Fitting a helical minibinder to a DUF1653 domain

The chemical problem at this site was a mixed surface, in which aromatic rings, prolines and valines lay close to acidic side chains. A binder had to cover the nonpolar parts without leaving polar groups buried and unpaired. The target was a DUF1653 domain-containing protein from Coriobacteriia, and the binder had 94 residues. Every structure and outcome here was computed, with a predicted interface deciding each verdict in place of an assay.

Target sequence: METMERDVKGKKVRYIGDYYKVTFEKGKTYDLLGIEPAPWGEGYRVYSPNVEDDGVFPFSEFEIVEQPSG

Starting binder: PTPIELADRVFDYLERRIAANPGNARRLIKIHMDFKNVDYALVPEEESPFTPEQLRAFRRLVAKVRRLVEAADEELRRRARDLFRALDEFIRNN

Predicted structure:
């Protein structure tokens, strides 16, 4: 079990995929809100300003943006 | 036609509408987003159908998209009718 994602506050993801290019812009970063169940397994909950809402998306469409620890 | 083929037709329509008026397309972008998640979940696994939890999540997502489409406009509702029928049958058979 990987539990590092329990604390996702302040973390960001960068959209690197193509499947959701209406919802996200490639290369742009977005707020990561959590890791949640989805119909295909698990995914990232990510807020999209284009939609003004969040959704759950495949891990493969994003990369984690590492935040400096200070 | 398969649910995936029906979904592609709806995506084509939605994408054209979004491109025609992008500054006022947020509701359509949300519908597109949720339909994409439905479509992603339909990627076939020959031996590995939904678990009960995944089927519940899929059913919930389809219900959400149905509500959004019904609130949007009659033309989108009409264009998505065959897709929702196929999705309902898919859910029934799983």
């Amino acid at each position: 079990m990987e539990t590092m994602e329990r604390d996702v506050k302040g973390k960001k993801v960068r959209y690197i995929g193509d499947y959701y290019k209406v919802t996200f812009e490639k290369g742009k970063t977005y707020d990561l809100l959590g890791i949640e169940p989805a119909p295909w397994g698990e995914g990232y909950r990510v807020y999209s300003p284009n939609v003004e809402d969040d959704g759950v998306f495949p891990f493969s469409e994003f990369e984690i943006v590492e935040q400096p620890s200070g | 036609p398969t649910p995936i083929e029906l979904a592609d037709r709806v995506f084509d329509y939605l994408e054209r509408r979004i491109a025609a008026n992008p500054g006022n397309a947020r509701r359509l972008i949300k519908i597109h987003m949720d339909f994409k998640n439905v479509d992603y979940a339909l990627v076939p696994e020959e031996e590995s159908p939904f678990t009960p939890e995944q089927l519940r999540a899929f059913r919930r997502l389809v219900a959400k998209v149905r509500r959004l489409v019904e609130a949007a406009d009659e033309e989108l509702r009409r264009r998505a009718r065959d897709l929702f029928r196929a999705l309902d049958e898919f859910i029934r058979n799983n």

In the starting model, the binder's second helix ran from the target's Val51, Glu52 and Asp53, past its Val22, to its Tyr19, Tyr20 and Trp40. The third helix rested against target Pro39. Substitutions always refer to the binder, and each step was made on the current lead, initially the starting design.

Step 1. Ile29→Val + Tyr40→Phe + Ala41→Leu + Ala57→Val seemed to hurt predicted binding badly, leaving no reliable pose. Binder Ile29 had touched target Val22, Tyr40 had lain against target Tyr19, Trp40 and Pro58, and both alanines had met target Pro39. Enlarging the alanines together may have crowded the proline, but no single substitution could be blamed.

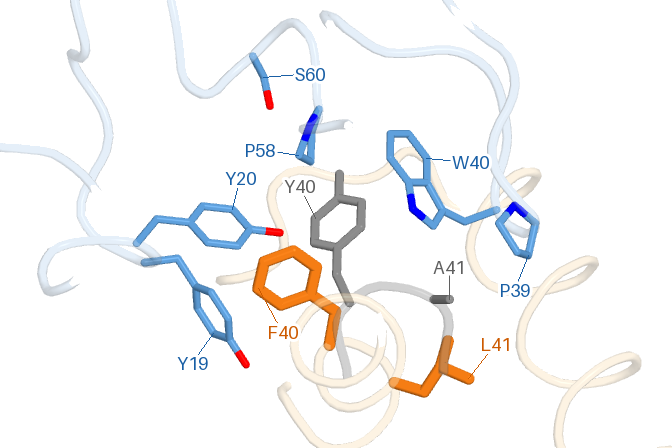
Tyr40→Phe + Ala41→Leu near target Tyr19, Pro39, Trp40 and Pro58, with old side chains gray, new ones orange and target residues blue. These views use one predicted model apiece and draw its polar contacts as dashes; the description keeps to bonds found in a majority of the models.

Step 2. The Glu15→Gln + Tyr40→Phe variant engaged the target far less strongly in the prediction than the current lead, and could not be placed with confidence. Binder Glu15 had only grazed target Val22, and Phe40 kept the aromatic ring. Suspicion fell on the twice-removed tyrosine hydroxyl, although it had no identified hydrogen bond to the target, so the contacts left the loss unexplained.

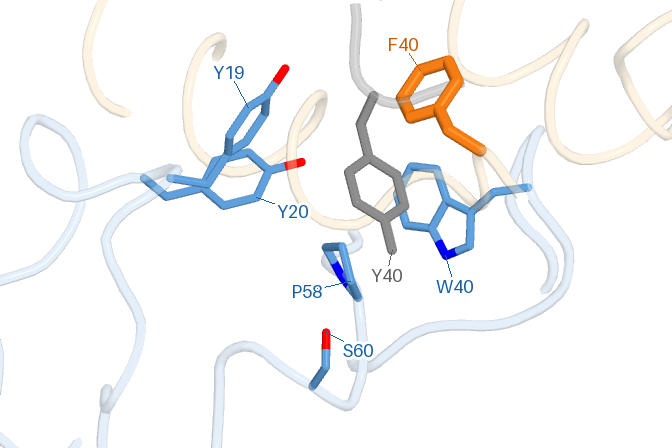
Tyr40→Phe, overlaid on the earlier pose, near target Tyr19, Trp40 and Pro58.

Step 3. After Ile29→Tyr + Gln54→Glu, the binder was predicted to hold on far more loosely, with no dependable pose. Ile29 had packed against target Val22 and Gln54 against target Pro39. A bulky ring at the first site or a charge beside the proline could each have been responsible.

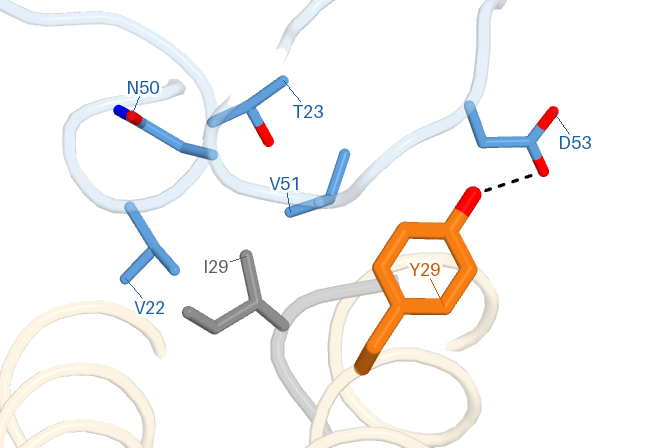
Ile29→Tyr near target Val22, Thr23 and Val51.

Step 4. Lys30→Leu + Val65→Ala sharply impaired modelled binding, and the placement became uncertain. Binder Lys30 had lain on target Val51 and formed a salt bridge with target Asp53, which leucine could not make. Val65 had no steady target contact, but shrinking it might have loosened the binder's own packing. The two effects could not be separated.

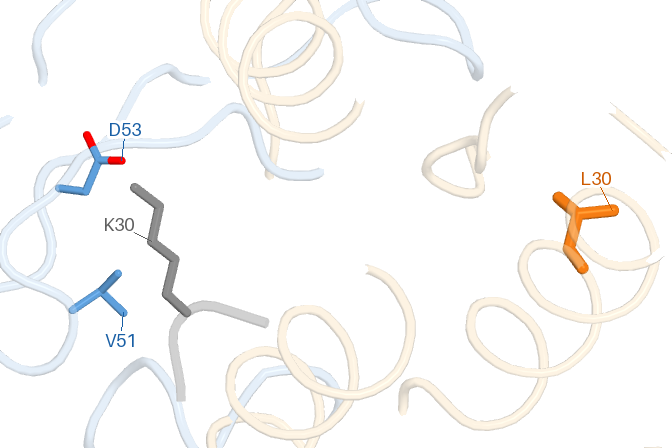
Lys30→Leu, overlaid on the earlier pose, near target Val51 and Asp53.

Step 5. The Glu15→Val + Arg26→Asp variant might well bind far less tightly than the current lead, according to a model that found no convincing pose. Binder Arg26 had stretched along target Asn50, Val51 and Glu52, pairing with the glutamate. A short acid there would face a like charge, a likelier cause than the change at the peripheral Glu15.

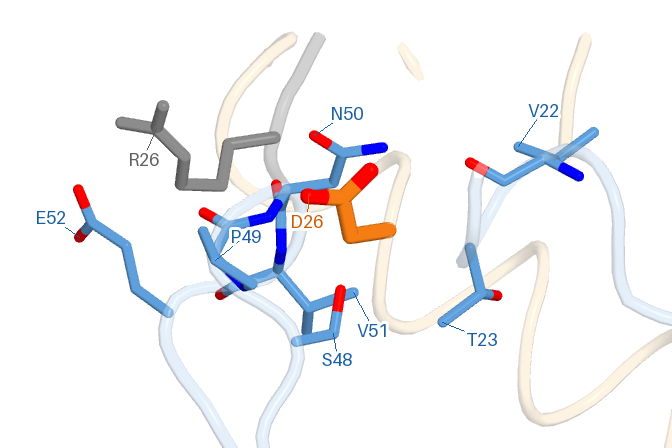
Arg26→Asp, overlaid on the earlier pose, near target Asn50, Val51 and Glu52.

Step 6. The Ile29→Val + Asn37→Met + Gln54→Tyr + Ala57→Lys variant was a much weaker binder in the prediction, without a settled pose. Binder Asn37 had hydrogen-bonded to target Tyr20 and the backbone of target Val56, which methionine could not reproduce. The other substitutions altered side chains facing target Val22 and Pro39, and may have contributed.

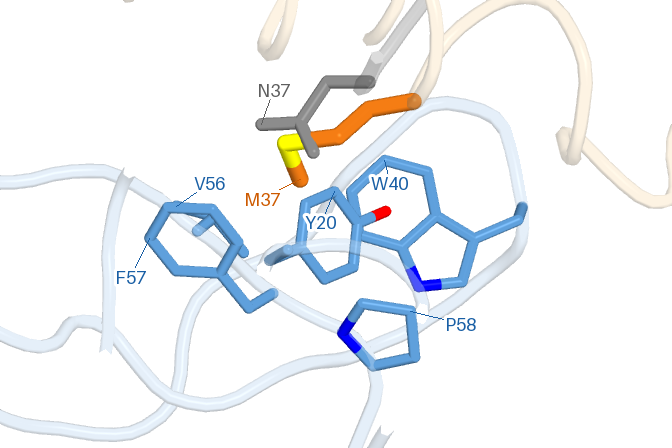
Asn37→Met near target Tyr20, Trp40 and Val56.

Step 7. Tyr40→Trp + Lys64→Ala appeared very damaging to computed binding, and no trustworthy complex emerged. Binder Lys64 had merely brushed target Asp53, whereas Tyr40 had sat among target Tyr19, Trp40 and Pro58. Together with the phenylalanine variants, this suggested a site particular about its ring, though position 40 was never changed alone.

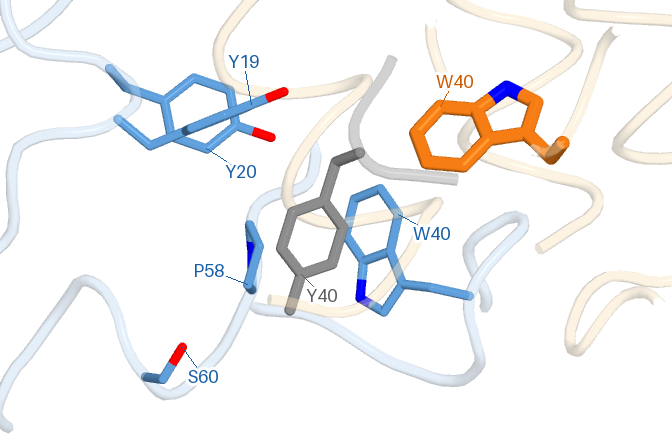
Tyr40→Trp, overlaid on the earlier pose, near target Tyr19, Trp40 and Pro58.

Step 8. The Lys36→Ile + Lys64→Ile variant engaged the target much less strongly in the model and lost its defined pose. Binder Lys36 had packed against target Tyr19 and Tyr20. A long, flexible lysine can lie across aromatic rings in a way that branched isoleucine may not. Both substitutions also removed positive charge facing an acidic target.

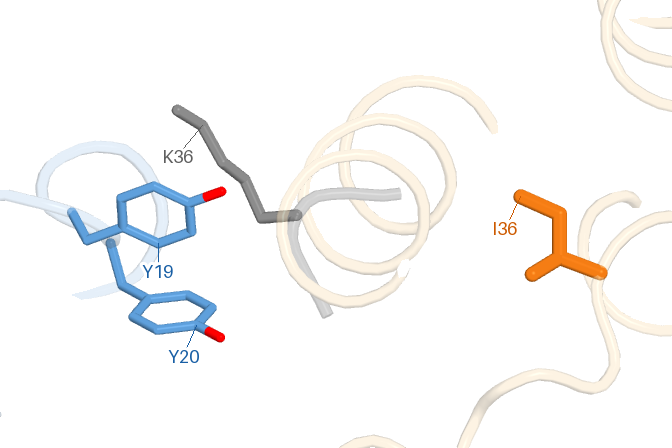
Lys36→Ile, overlaid on the earlier pose, near target Tyr19 and Tyr20.

Step 9. After Pro44→Tyr + Glu45→His + Ala57→Leu + Ala72→Ser, the binder was predicted to hold on far more tightly, and this variant became the current lead. Where alanine had reached only target Pro39, Leu57 covered target Pro37, Ala38 and Pro39. Tyr44 met target Trp40, a contact the proline had lacked, and binder Ile29 gained target Val51. His45 and Ser72 had no steady target contacts. Broader nonpolar coverage probably explained the gain, though the credit belonged to the set.

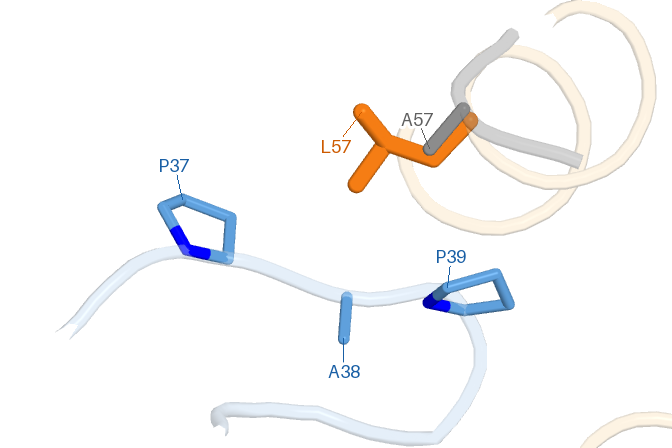
Ala57→Leu near target Pro37, Ala38 and Pro39.

Step 10. Glu15→Met + Ile29→Thr + Lys30→Ser + Ala41→Met severely impaired predicted binding, leaving the pose unresolved. Binder Ile29 and Lys30 had between them covered target Val22 and Val51 and paired with target Asp53. Small polar replacements would probably expose those valines, while methionine may have been too large for Ala41's place against target Pro39.

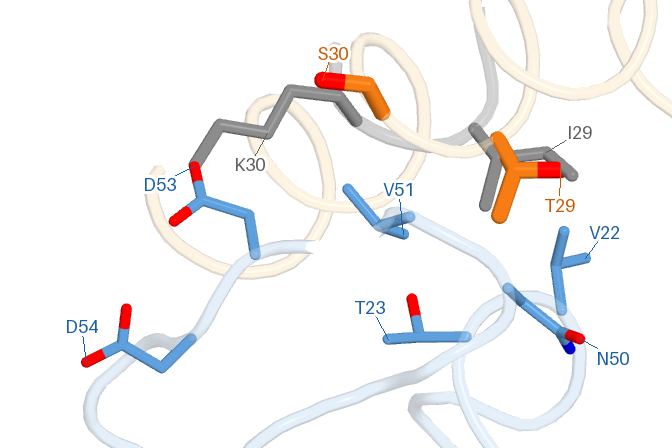
Ile29→Thr + Lys30→Ser near target Val22, Val51 and Asp53.

Step 11. The Asp34→Leu + Tyr44→His + His45→Glu + Leu57→Ala variant was expected to bind far less tightly than the current lead, and had no credible pose. It withdrew the leucine from target Pro37, Ala38 and Pro39 and put a smaller, more polar ring where Tyr44 had met target Trp40. This fitted the reading of step 9, although binder positions 34 and 45, neither in steady contact, might have acted indirectly.

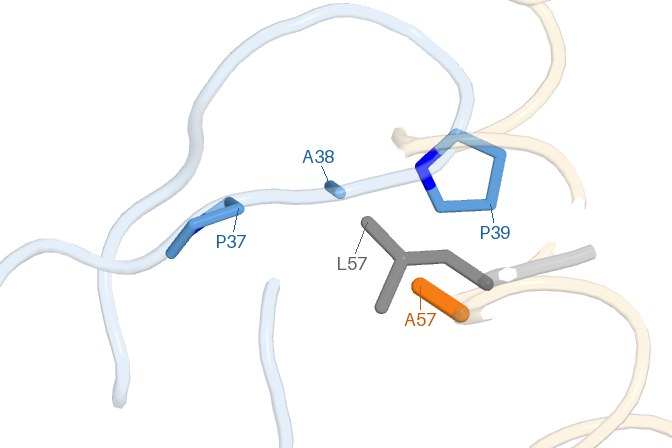
Leu57→Ala, overlaid on the earlier pose, near target Pro37, Ala38 and Pro39.

Step 12. The Met33→Gln + Asn37→Asp + Asp39→Arg + Glu70→Arg variant was about equal to the current lead in predicted binding and was not kept. Gln33 stayed on target Phe57 and hydrogen-bonded to target Thr23. Asp37 kept the bond to target Tyr20 but lost the one to the target's Val56 backbone. Arg39 touched target Tyr19 without the aspartate's hydrogen bond, and Arg70 made no steady contact. Binder Lys36 gained backbone hydrogen bonding with target Tyr19, while Arg26 lost a bond to the target's Asn50 backbone. Gains and losses may have cancelled.

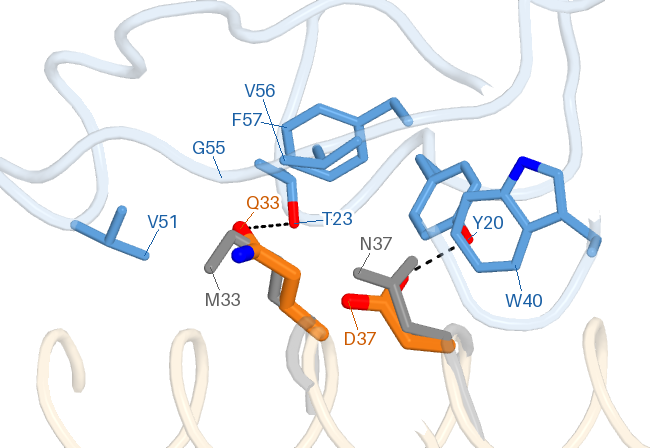
Met33→Gln + Asn37→Asp near target Tyr20, Thr23, Val56 and Phe57.

Step 13. Ile29→Met + Lys36→Tyr + Gln54→Lys + Leu57→Val seemed to hurt modelled binding, plainly but less drastically. Val57 no longer reached target Pro37, and Met29 exchanged target Val51 for Asn50. Tyr36 still lay against target Tyr19 and Tyr20, and Lys54 added target Trp40. The lost nonpolar contacts plausibly outweighed that addition.

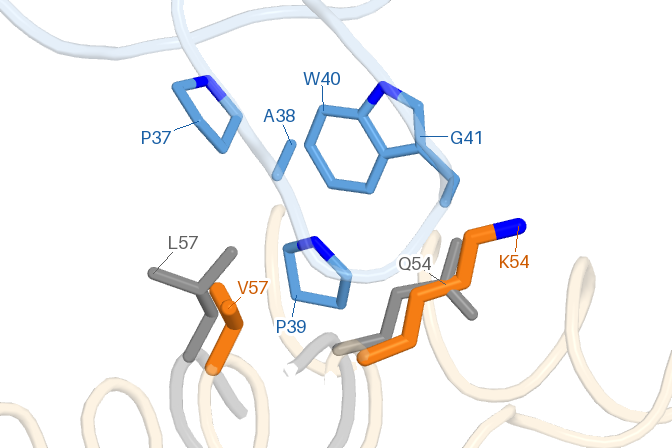
Gln54→Lys + Leu57→Val near target Pro37, Ala38, Pro39 and Trp40.

Step 14. The Ala41→Gln + Leu57→Glu variant engaged the target far less strongly by computation, with no secure placement. Both binder positions had packed against target Pro39. An amide and a carboxylate would have to shed water there for little in return, since proline offers no hydrogen-bond donor.

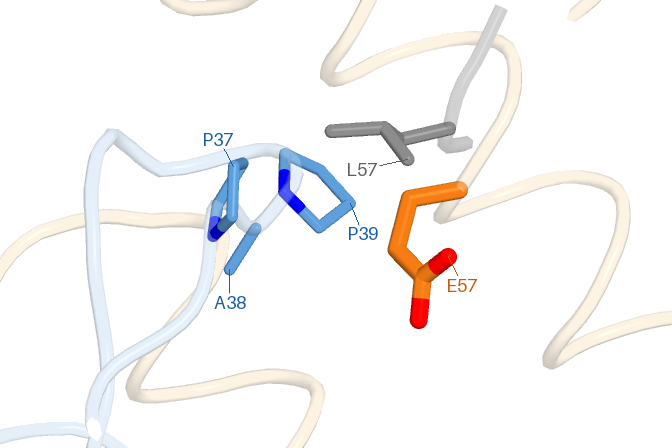
Leu57→Glu, overlaid on the earlier pose, near target Pro37, Ala38 and Pro39.

Step 15. After Lys30→Leu + Asp39→Arg, the binder was predicted to hold on more tightly, a clear gain that made it the current lead. Leu30 kept target Val51 while giving up the salt bridge to target Asp53, and Arg39 only skimmed target Tyr19. Binder Lys36 again gained backbone hydrogen bonding with target Tyr19 and Arg26 lost its bond to target Asn50, as in step 12, hinting that the shared Arg39 caused that adjustment. The salt bridge was dispensable here, so the loss in step 4 may have reflected Val65→Ala or the earlier background.

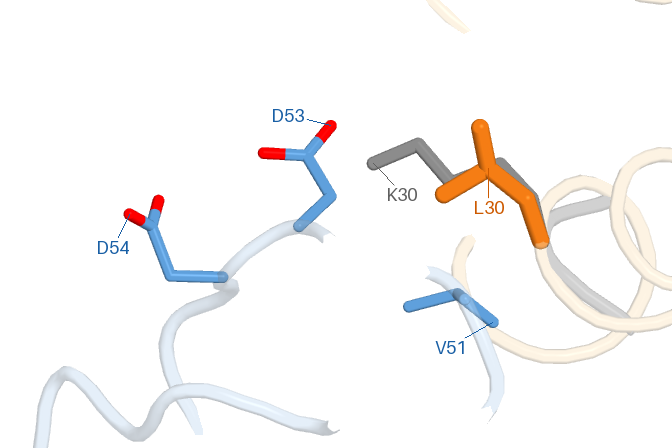
Lys30→Leu near target Val51, Asp53 and Asp54.

Step 16. Tyr44→Ile + Leu61→Phe left predicted binding about where it was, and the current lead stayed. Ile44 still packed against target Trp40, while Phe61 met target Pro39 and Trp40, where leucine had scarcely reached the proline. Position 44 apparently did not need a ring, unless the added phenylalanine compensated.

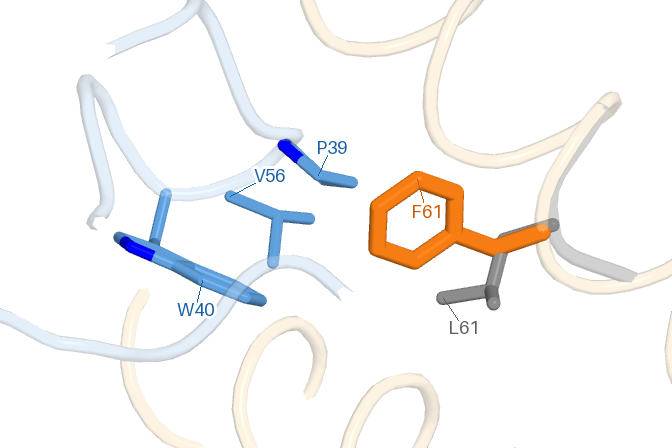
Leu61→Phe near target Pro39, Trp40 and Val56.

Step 17. The Arg26→Glu + Asn37→Leu variant might well bind far less tightly, judging by the model. Glu26 lost the salt bridge to target Glu52 and made only glancing contact with target Asn50 and Val51. Leu37 packed against target Tyr20, Trp40 and Phe57 but gave up the asparagine's hydrogen bonds. Binder Lys36 and Tyr40 also lost backbone bonds to target Tyr19, and Tyr40 its packing there. Extra nonpolar contact apparently could not replace these polar interactions.

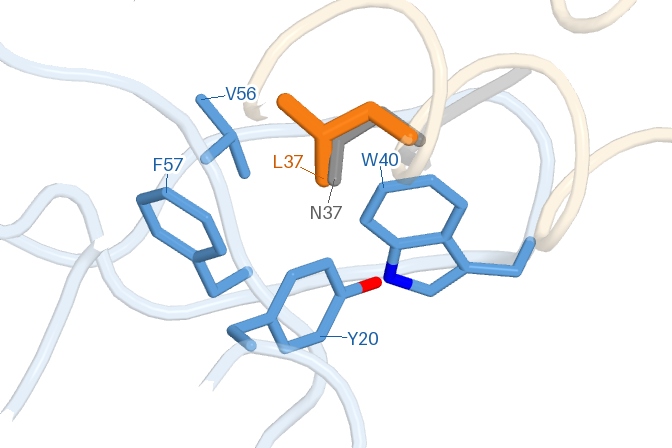
Asn37→Leu near target Tyr20, Trp40, Val56 and Phe57.

Step 18. The Leu30→Val + Asn37→His + Tyr44→Phe + Phe58→Arg variant was a far weaker predicted binder, and its pose was indeterminate. Histidine may have been too bulky for Asn37's place beside target Tyr20, and arginine put a charge where binder Phe58 had met target Pro39. The changes facing target Val51 and Trp40 were milder but could not be excluded.

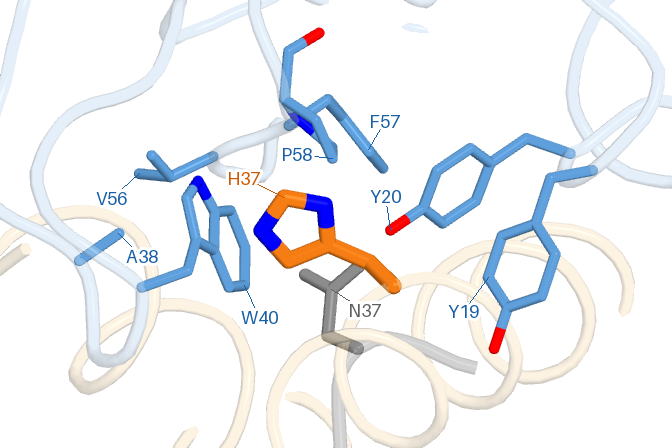
Asn37→His, overlaid on the earlier pose, near target Tyr20, Trp40 and Val56.

The best design was the one from step 15, carrying Lys30→Leu + Asp39→Arg + Pro44→Tyr + Glu45→His + Ala57→Leu + Ala72→Ser. Its interface was confidently modelled, and its predicted binding was far better than at the start.

Final binder: PTPIELADRVFDYLERRIAANPGNARRLILIHMDFKNVRYALVYHEESPFTPEQLRLFRRLVAKVRRLVEASDEELRRRARDLFRALDEFIRNN

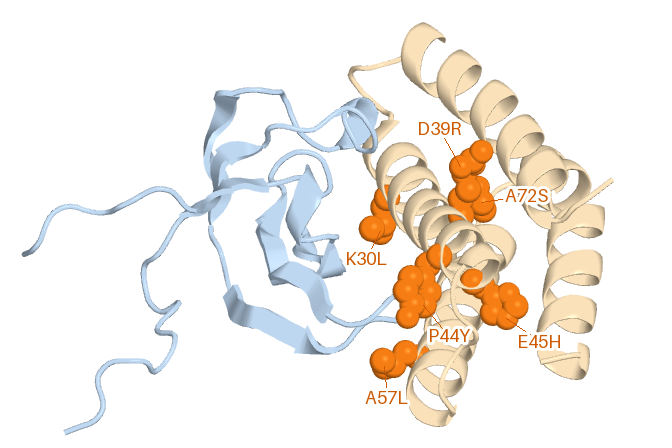
The whole final complex, with the target pale blue, the binder pale orange and side chains that differ from the start as orange spheres.

Since substitutions always came in groups, the preferences at single positions remained inferences. The predictions favored nonpolar cover for the target's Pro37, Ala38, Pro39 and Trp40: leucine at binder position 57, phenylalanine at 58, a small alanine at 41, and tyrosine or perhaps isoleucine at 44. Around the target's Tyr19 and Tyr20 they favored Lys36, Tyr40 and a compact hydrogen-bonding residue at 37, preferably asparagine, with Arg39 accepted at the edge. Toward the other end they favored Ile29 and Leu30 over the target's valines, methionine or possibly glutamine at 33, and Arg26 paired with target Glu52. They argued against an acid at binder position 26, bulky or nonpolar residues at 37, other rings at 40, and shorter or charged side chains in place of Leu57.